# An antibody Fv against a Vibrio cholerae nucleoside phosphorylase

## The starting design

The starting design was an antibody Fv that sat, mainly through its VH loops, against the strands and adjoining loops of the pyrimidine/purine nucleoside phosphorylase of Vibrio cholerae serotype O1. All structures and binding outcomes were predicted, and none was measured.

Target: MIKENVYFDGNVKSLGFSQQDGESTVGVMAPGQYTFGTGAPERMTVVKGALTIKRVTDADWVTFTAGEAFEVAGNSSFDLQVEVATAYLCEFLPA

Starting design: VH: QVQLVQSGAEVKKPGASVKVSCKASGYTFTRYAIHWVRQAPGQGLEWMGYIDIREGYTKYNEKFKGKATMTSDTSASTAYMELSSLRSDDTAVYYCAREGPYHYSLDYWGQGTTVTVSS VL: DIVMTQSPSTLSASVGDRVTITCKASQSIDDDLAWYQQKPGKAPKLLISDASTLQSGVPSRFSGSGSGTEFTLTISSLQPDDFATYFCQQQDSDTVTFGQGTKLEIK

Predicted complex (target, then binder):
């Protein structure tokens, strides 16, 4: 079953799906600034565009562009700065 | 089979707080958001907000900002809503409900928790 | 906020009747509308999502239609079990709002 998710007044939207090895979302963020928390650890892959992020453990902001990925620890959070509409894949990892 | 089981009825005095629990079973708890809806005696349904457990995102109805706090405990598959500074007009049945695959469509509901606030 | 206005407030009908409940949105919500049934002392039950998608286990005598600002819930042949209050709910905004409800009474 495909699960629709909408955040930040429609500025971030995603579709959730399951495979044998775990659960994932594919989504789009409009330009803006966002904060997401994590329950499970996450791997984020930029599909098209760029995400500038800062995790709790990061000393400074880091920018990821298409084809690049980053991980966020479980039970944590990260801030994002998005300058152009950006498509991404989010994979939920085992704890 | 999807089930949401809520904590029992509460009687509180004005100024107190209450924390209602909503234990989920029969599905992957982190995949579906939990909404809270209240119904005052003889009244209709009033949406209070939701928590997206996986992404840690909450959205509150503006009327309840500062009044309600929505949290979850993933290890217990349980969502919580705490109401602070209770007043007599907070007397209502409080429901938790799961958001299904369609955005804001609430496909399974808890049985409701009656909170009575009286002096 | 999007205001959802239901009509009628109370509807009396006989078993076997075709009944229609109307929900009007204060602005276009496309087909982002859900219908719920609530019996006294019970939690609401989802009947229809996205204006017309019937939920699993809901009898086929229930149907929904409409788009934009006007929506209808129809029961094609009223049964005794259909005595309840019915609520519409918009799904399109960054907030959720319900109609005030329609109480369906069986004659």
């Amino acid at each position: 079953m495909i699960k629709e998710n909408v955040y930040f007044d429609g500025n971030v939207k995603s579709l959730g799906f399951s495979q044998q090895d775990g659960e994932s979302t594919v989504g789009v963020m409009a330009p803006g600034q966002y904060t997401f928390g994590t329950g499970a650890p996450e791997r984020m892959t930029v599909v098209k565009g760029a995400l500038t992020i800062k995790r709790v453990t990061d000393a400074d902001w880091v920018t990821f562009t298409a084809g690049e990925a980053f991980e966020v620890a479980g039970n944590s959070s990260f801030d994002l700065q998005v300058e152009v509409a950006t498509a991404y894949l989010c994979e939920f990892l085992p704890a | 089979q999807v089930q949401l089981v809520q904590s029992g009825a509460e009687v509180k005095k004005p100024g107190a707080s209450v924390k209602v629990s909503c234990k989920a079973s029969g599905y992957t708890f982190t995949r579906y958001a939990i909404h809270w809806v209240r119904q005052a005696p003889g009244q209709g349904l009033e949406w209070m907000g939701y928590i997206d457990i996986r992404e840690g995102y909450t959205k509150y109805n503006e009327k309840f900002k500062g009044k309600a706090t929505m949290t979850s405990d993933t290890s217990a598959s349980t969502a919580y809503m705490e109401l602070s500074s209770l007043r007599s007009d907070d007397t209502a049945v409080y429901y938790c409900a799961r958001e299904g695959p369609y955005h804001y469509s609430l496909d399974y509901w808890g049985q409701g928790t009656t909170v009575t606030v009286s002096s | 906020d999007i205001v959802m206005t239901q009509s009628p407030s109370t509807l009396s009908a006989s078993v076997g009747d075709r009944v229609t409940i109307t929900c009007k949105a204060s602005q276009s919500i496309d087909d982002d509308l859900a219908w719920y049934q609530q019996k006294p002392g019970k939690a609401p039950k989802l009947l229809i999502s996205d204006a017309s998608t019937l939920q699993s286990g809901v009898p086929s005598r229930f149907s929904g239609s409409g788009s934009g600002t006007e929506f209808t819930l129809t029961i094609s042949s009223l049964q005794p079990d259909d005595f309840a209050t019915y609520f519409c709910q918009q799904q399109d905004s960054d907030t959720v709002t319900f109609g005030q409800g329609t109480k369906l009474e069986i004659k």

Numbering is sequential along each chain and follows no antibody scheme. Binder residues are marked VH or VL; unmarked residues belong to the target.

CDR-H2 surrounded target Tyr7, with VH Glu55 lying against Tyr7, Phe36 and Phe92, close to the similarly charged Glu42. CDR-H3 followed the target's N-terminal segment, where VH Glu99 formed a salt bridge with Lys3. VL contributed little beyond VL Asp94, beside Asp9. Each round applied several edits to the template, the best design so far, so no outcome isolated a single edit.

## CDR-H2 and the neighbouring loops

In round 1, with VH E55H/P101I/H103S installed, the Fv was predicted to be an inferior binder. In the template, VH Glu55 had occupied the aromatic patch, VH Pro101 had met Met1 and the Glu4 backbone, and VH His103 had rested on Glu4 and Val6. The variant could not be placed reliably, so its contacts offered no explanation, and the template stood.

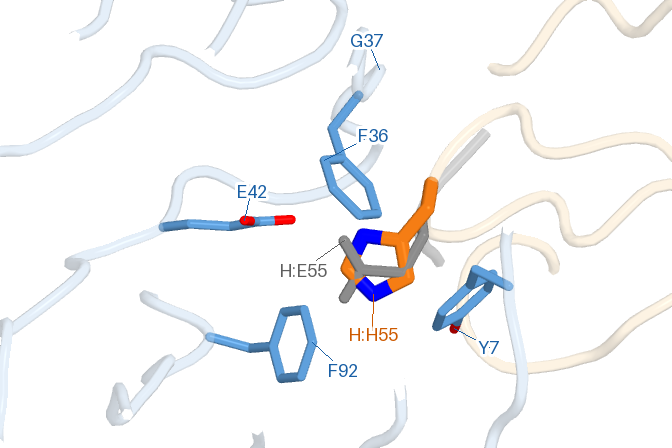
VH E55H is shown near Tyr7, Phe36, Glu42 and Phe92, with the old side chain gray, the new one orange and target residues blue. These views use one predicted model apiece and draw its polar contacts as dashes; the discussion ignores those that don't recur across predictions.

In round 2, modelled binding after VH I53L/E55K/E99D moved upward, and the variant became the template. VH Lys55 kept the aromatic contacts and the backbone hydrogen bond to Gly37, but formed a salt bridge with Glu42 where two acids had faced each other. Lysine plausibly suited this site because its hydrocarbon stem can lie along rings while its amine reaches a carboxylate. The shorter VH Asp99 still paired with Lys3 and added a backbone hydrogen bond to it, while VH Leu53 only grazed Gly39.

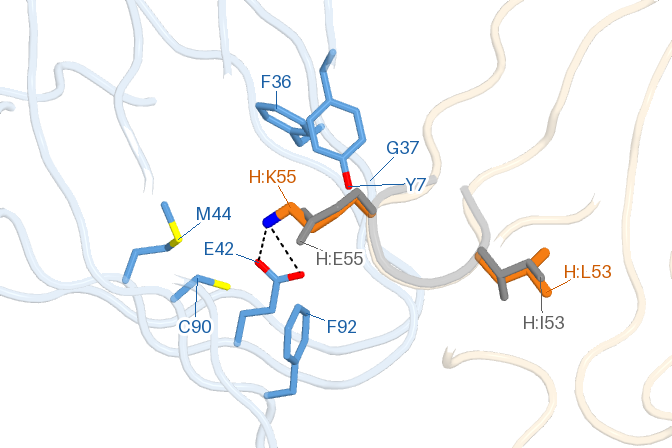
VH E55K/I53L is shown with target Tyr7, Phe36, Glu42 and Phe92.

Round 3 introduced VH G56M/H103S and VL S93D, and predicted binding went up. VH Met56 lay across Gly37 and Thr38, covering surface that glycine could hardly reach. VH Ser103 gave up the histidine's contact with Glu4, but neighbouring VH Tyr104 now engaged Lys3 and the Glu4 backbone. VL Asp93 exchanged a hydrogen bond to Gly10 for contact with Val6, close to the acidic Glu4. The new packing may have outweighed that repulsion, and all three edits were carried forward.

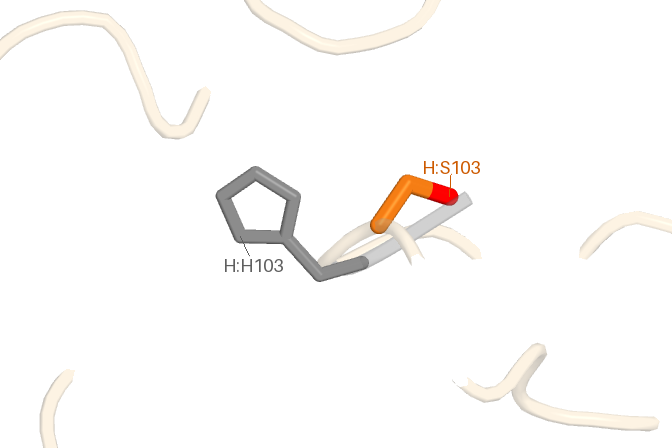
VH H103S is shown with the old binder laid onto the new pose and no target residue near enough to draw.

## CDR-H1 and the CDR3 loops

Given VH R31S/G100R and VL D92S, the round 4 variant was expected to fall far short of the template. VH Arg31 had formed a salt bridge with Glu23, the VH Gly100 backbone had bonded to Lys3, and VL Asp92 had lacked a stable partner. No dependable arrangement emerged for the variant, which was dropped. Removing a charge pair while placing arginine near a lysine was a possible cause.

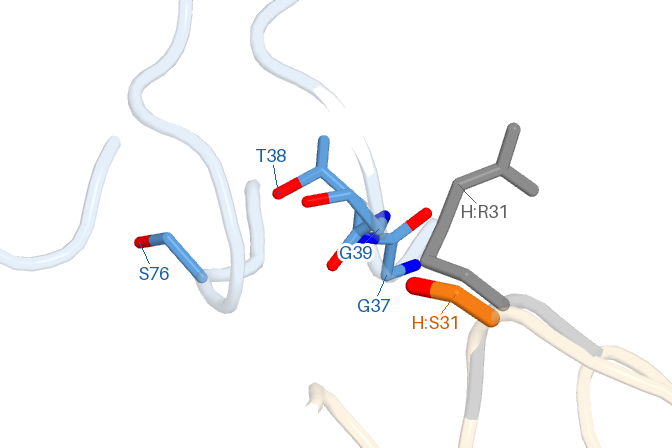
VH R31S is shown with target Gly37, Thr38, Gly39 and Ser76, the old binder laid onto the new pose.

For VH R31S/P101L/L106M in round 5, the prediction was worse binding, and the template was retained. VH Ser31 lost the arginine's salt bridge to Glu23 and found nothing in its place. VH Leu101 only brushed Lys3 and Glu23, and VH position 106 made no lasting contact before or after. The missing charge pair was the likeliest cost, in keeping with round 4.

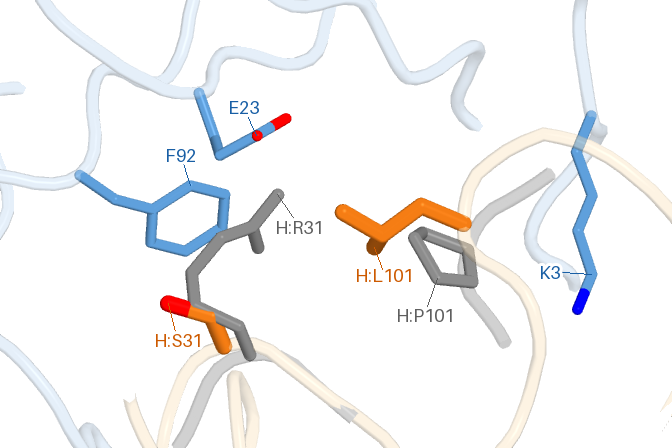
VH R31S/P101L is shown with target Lys3, Glu23 and Phe92.

Round 6 placed VH G100M/P101L/S105G on the binder, and computed binding rose, giving a new template. The edited residues changed little at the interface: VH Met100 kept the backbone bond to Lys3, VH Leu101 remained peripheral, and VH Gly105 had no steady partner. Nearby, VH Tyr102 traded a hydrogen bond to Ser18 for packing against Gly16 and Phe17, and VH Tyr50 bonded to the Val6 backbone. The benefit may therefore have come indirectly, through the shape of CDR-H3.

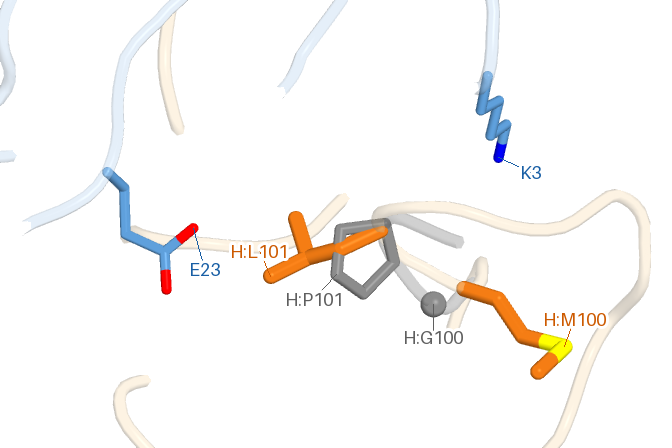
VH G100M/P101L is shown with target Lys3 and Glu23.

With VH T58K/M100P and VL D94N installed in round 7, the Fv was predicted to be a poorer binder and was set aside. VH Pro100 lost the backbone bond to Lys3, and the salt bridge from VH Arg31 to Glu23 also disappeared, perhaps because proline constrained the loop. VL Asn94 lay against Val6 as the aspartate had, and VH position 58 stayed out of the interface.

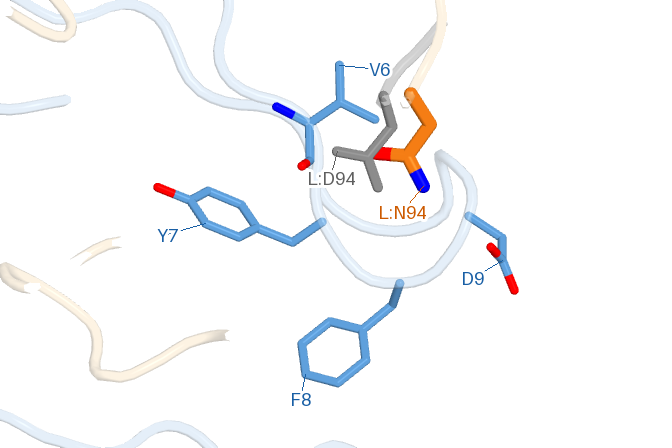
VL D94N is shown with target Val6, Tyr7, Phe8 and Asp9.

## The surfaces around target Tyr7 and Ser18

In round 8, modelled binding after VH R54W/Y57I/Y102R moved sharply downward, and the edits were discarded. VH Arg54 had hydrogen-bonded to Asn5 and Tyr7, VH Tyr57 had covered Tyr7 and Phe8, and VH Tyr102 had spanned Gly16 to Ser18. Three well-engaged side chains thus changed character together, and without a trustworthy structure the loss could not be apportioned.

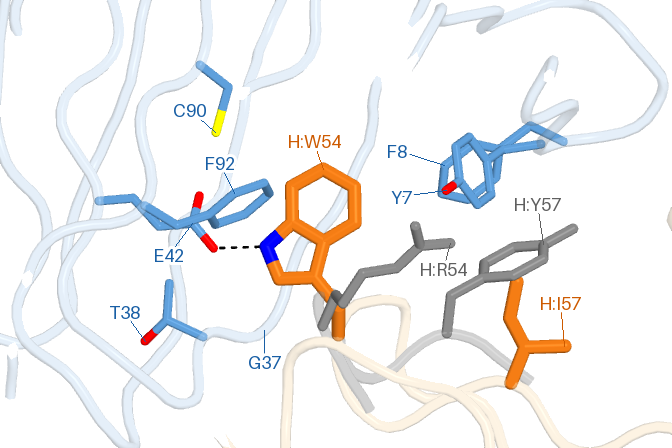
VH R54W/Y57I is shown with target Tyr7, Phe8, Glu42 and Phe92.

Round 9 introduced VH M56N/M100Y/S103D, and predicted binding went down. VH Tyr100 gained hydrogen bonds to Ser18 and Glu23, and the VH Asp103 backbone bonded to Lys3. However, VH Asn56 surrendered most of the methionine's contact with Gly37 and Thr38, and VH Arg31 lost its salt bridge to Glu23. The added polar contacts apparently did not repay these losses, and the template stood.

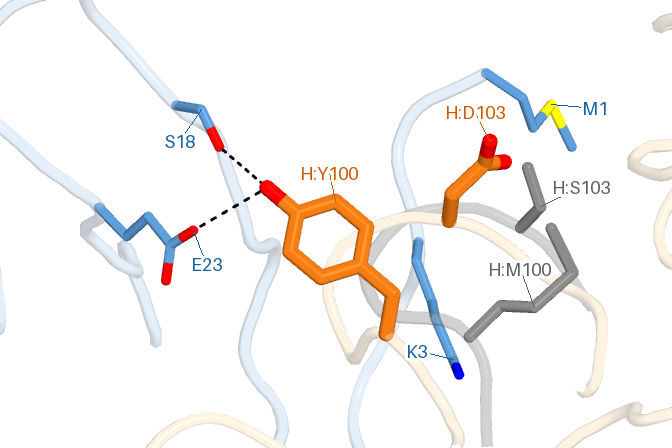
VH M100Y/S103D is shown with target Met1, Lys3, Ser18 and Glu23.

Given VH D99E/Y102W and VL T53F, the round 10 variant was expected to bind far more weakly than the template and was not kept. VH Trp102 lay against Met1, leaving the tyrosine's site on Gly16 to Ser18 and its hydrogen bond to Glu23; the larger ring may not have fitted there. VL Phe53 also settled on Met1, and VH Glu99 preserved the pairing with Lys3, but the VH Arg31 salt bridge was again lost.

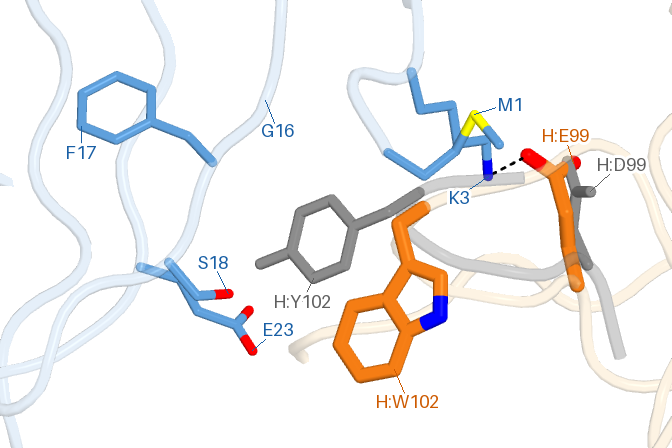
VH Y102W/D99E is shown with target Met1, Lys3, Gly16, Phe17, Ser18 and Glu23.

For VH K55E/D99E/Y102H in round 11, the prediction was worse binding, leaving the template unchanged. VH Glu55 kept the aromatic contacts but put an acid back beside Glu42, and VH His102 made only glancing contact with Met1, Lys3 and Ser18. VH Glu99 still paired with Lys3. Both the renewed repulsion and the vacated tyrosine site could have contributed.

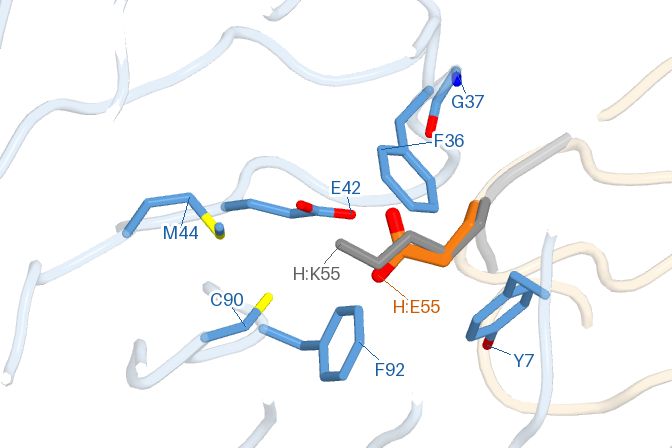
VH K55E is shown with target Tyr7, Phe36, Glu42 and Phe92.

## VL, CDR-H3 and the target's N-terminus

Round 12 placed VL I29V/D32Y/D94G on the binder, and computed binding rose; all three edits entered the template. VL Tyr32 reached Met1, whereas the aspartate had lacked a stable contact, and VH Tyr104 also closed onto Met1. Aromatic rings are good partners for methionine, which may explain the gain. VL Gly94 relinquished most of the contact with Val6, and VL position 29 remained outside the interface.

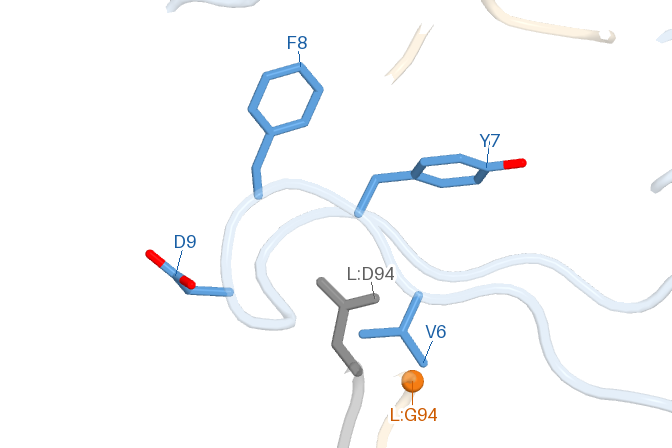
VL D94G is shown with target Val6, Tyr7, Phe8 and Asp9.

With VH M100P/L101I and VL Q91H installed in round 13, the Fv was predicted to be a much inferior binder and was rejected. This time VH Pro100 kept the backbone bond to Lys3, so loss of that bond could not explain both proline variants. VH Ile101 pressed against Glu23, and VL His91 stayed marginal. VH Tyr102, however, came away from Gly16 and Phe17, suggesting that a stiffer loop presented it less well.

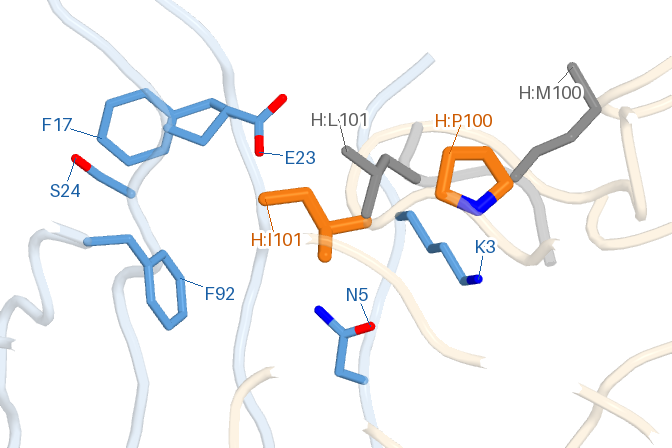
VH L101I/M100P is shown with target Lys3, Asn5, Phe17 and Glu23.

In round 14, modelled binding after VH K55F and VL Y32W/Q91D moved steeply downward, and the template stood. VH Phe55 extended its packing to Cys90 and Phe92 but lay against Glu42 without balancing its charge, probably a poor exchange for the salt bridge. VL Trp32 only skimmed Met1, and VL Asp91 lost the glutamine's faint contact with Lys3. The salt bridge from VH Lys59 to Asp9 also broke.

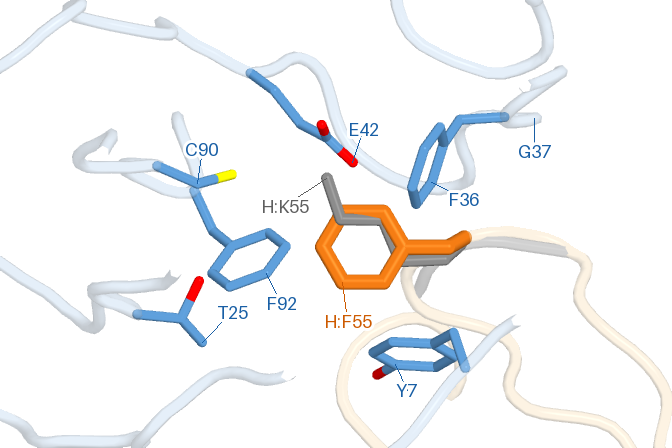
VH K55F is shown with target Tyr7, Phe36, Glu42, Cys90 and Phe92.

Round 15 introduced VH D52S/M100D/Y104E, and predicted binding went down greatly. VH Ser52 lost the aspartate's hydrogen bond and packing with Tyr7, and VH Asp100 lost the backbone bond to Lys3. VH Glu104 scarcely reached Lys3, whereas the tyrosine had engaged Met1, Lys3 and Glu4. Extra acids near the lysine seemed no substitute for a close fit, and none of the edits was kept.

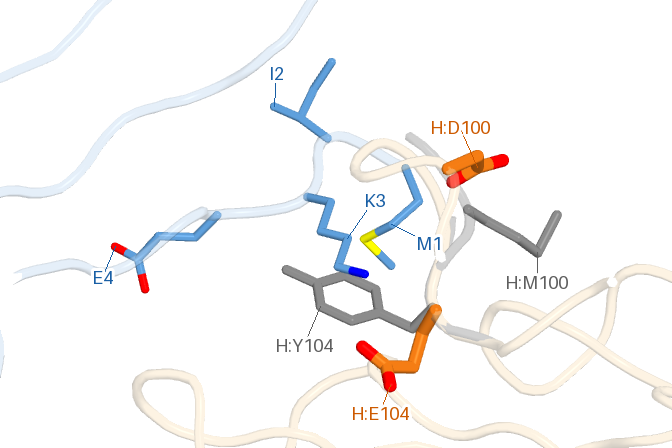
VH Y104E/M100D is shown with target Met1, Ile2, Lys3 and Glu4.

Given VH D99E/M100R and VL D92S, the round 16 variant was expected to fall far below the template and was discarded. VH Glu99 held the salt bridge to Lys3, but VH Arg100 lost the backbone bond and brought a positive charge near that lysine. VL position 92 still had no stable contact. As in round 13, VH Tyr102 left Gly16 and Phe17, pointing to a disturbed CDR-H3.

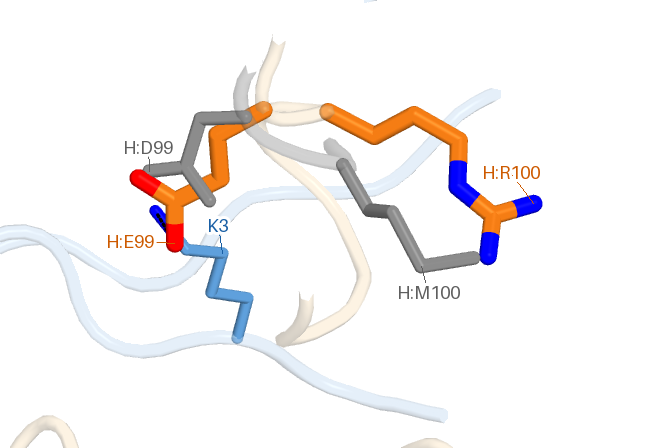
VH D99E/M100R is shown with target Lys3.

## The interface as a whole

The best design was that of round 12, predicted to bind far better than the start through a confidently modelled interface. It carried VH I53L/E55K/G56M/E99D/G100M/P101L/H103S/S105G and VL I29V/D32Y/S93D/D94G.

Final design: VH: QVQLVQSGAEVKKPGASVKVSCKASGYTFTRYAIHWVRQAPGQGLEWMGYIDLRKMYTKYNEKFKGKATMTSDTSASTAYMELSSLRSDDTAVYYCARDMLYSYGLDYWGQGTTVTVSS VL: DIVMTQSPSTLSASVGDRVTITCKASQSVDDYLAWYQQKPGKAPKLLISDASTLQSGVPSRFSGSGSGTEFTLTISSLQPDDFATYFCQQQDDGTVTFGQGTKLEIK

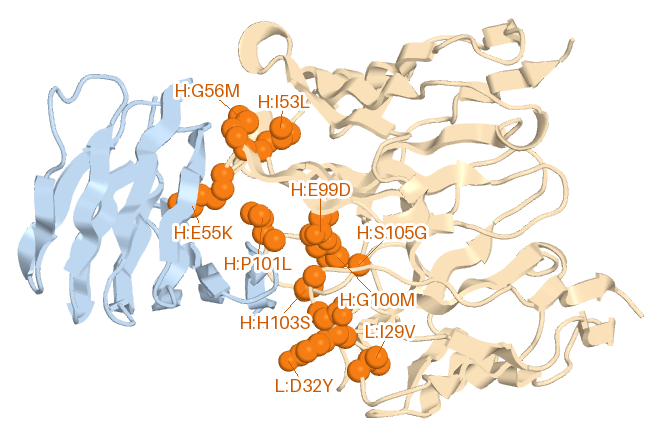
The final complex is shown with the target pale blue, the binder pale orange and the side chains that differ from the start as orange spheres.

The predictions favored a binder that matched the target's charges: VH Lys55 with Glu42, VH Arg31 with Glu23, VH Lys59 with Asp9, and VH Asp99 with Lys3. They also favored tyrosines on its surface, with VH Tyr57 on Tyr7 and Phe8, VH Tyr102 on Gly16 to Ser18, and VH Tyr104 and VL Tyr32 around Met1. Hydrogen bonds from VH Asp52 and VH Arg54, and the flexible, nonpolar VH Met56 over Gly37 and Thr38, supported these contacts.

Although the edits were always judged in groups, the predictions argued against an acid or a ring at VH 55, serine at VH 31, and replacement of those tyrosines, even by other aromatics. At VH 100 they favored designs with methionine over those with proline, tyrosine or a charged residue, possibly because this position helped set how CDR-H3 met the target.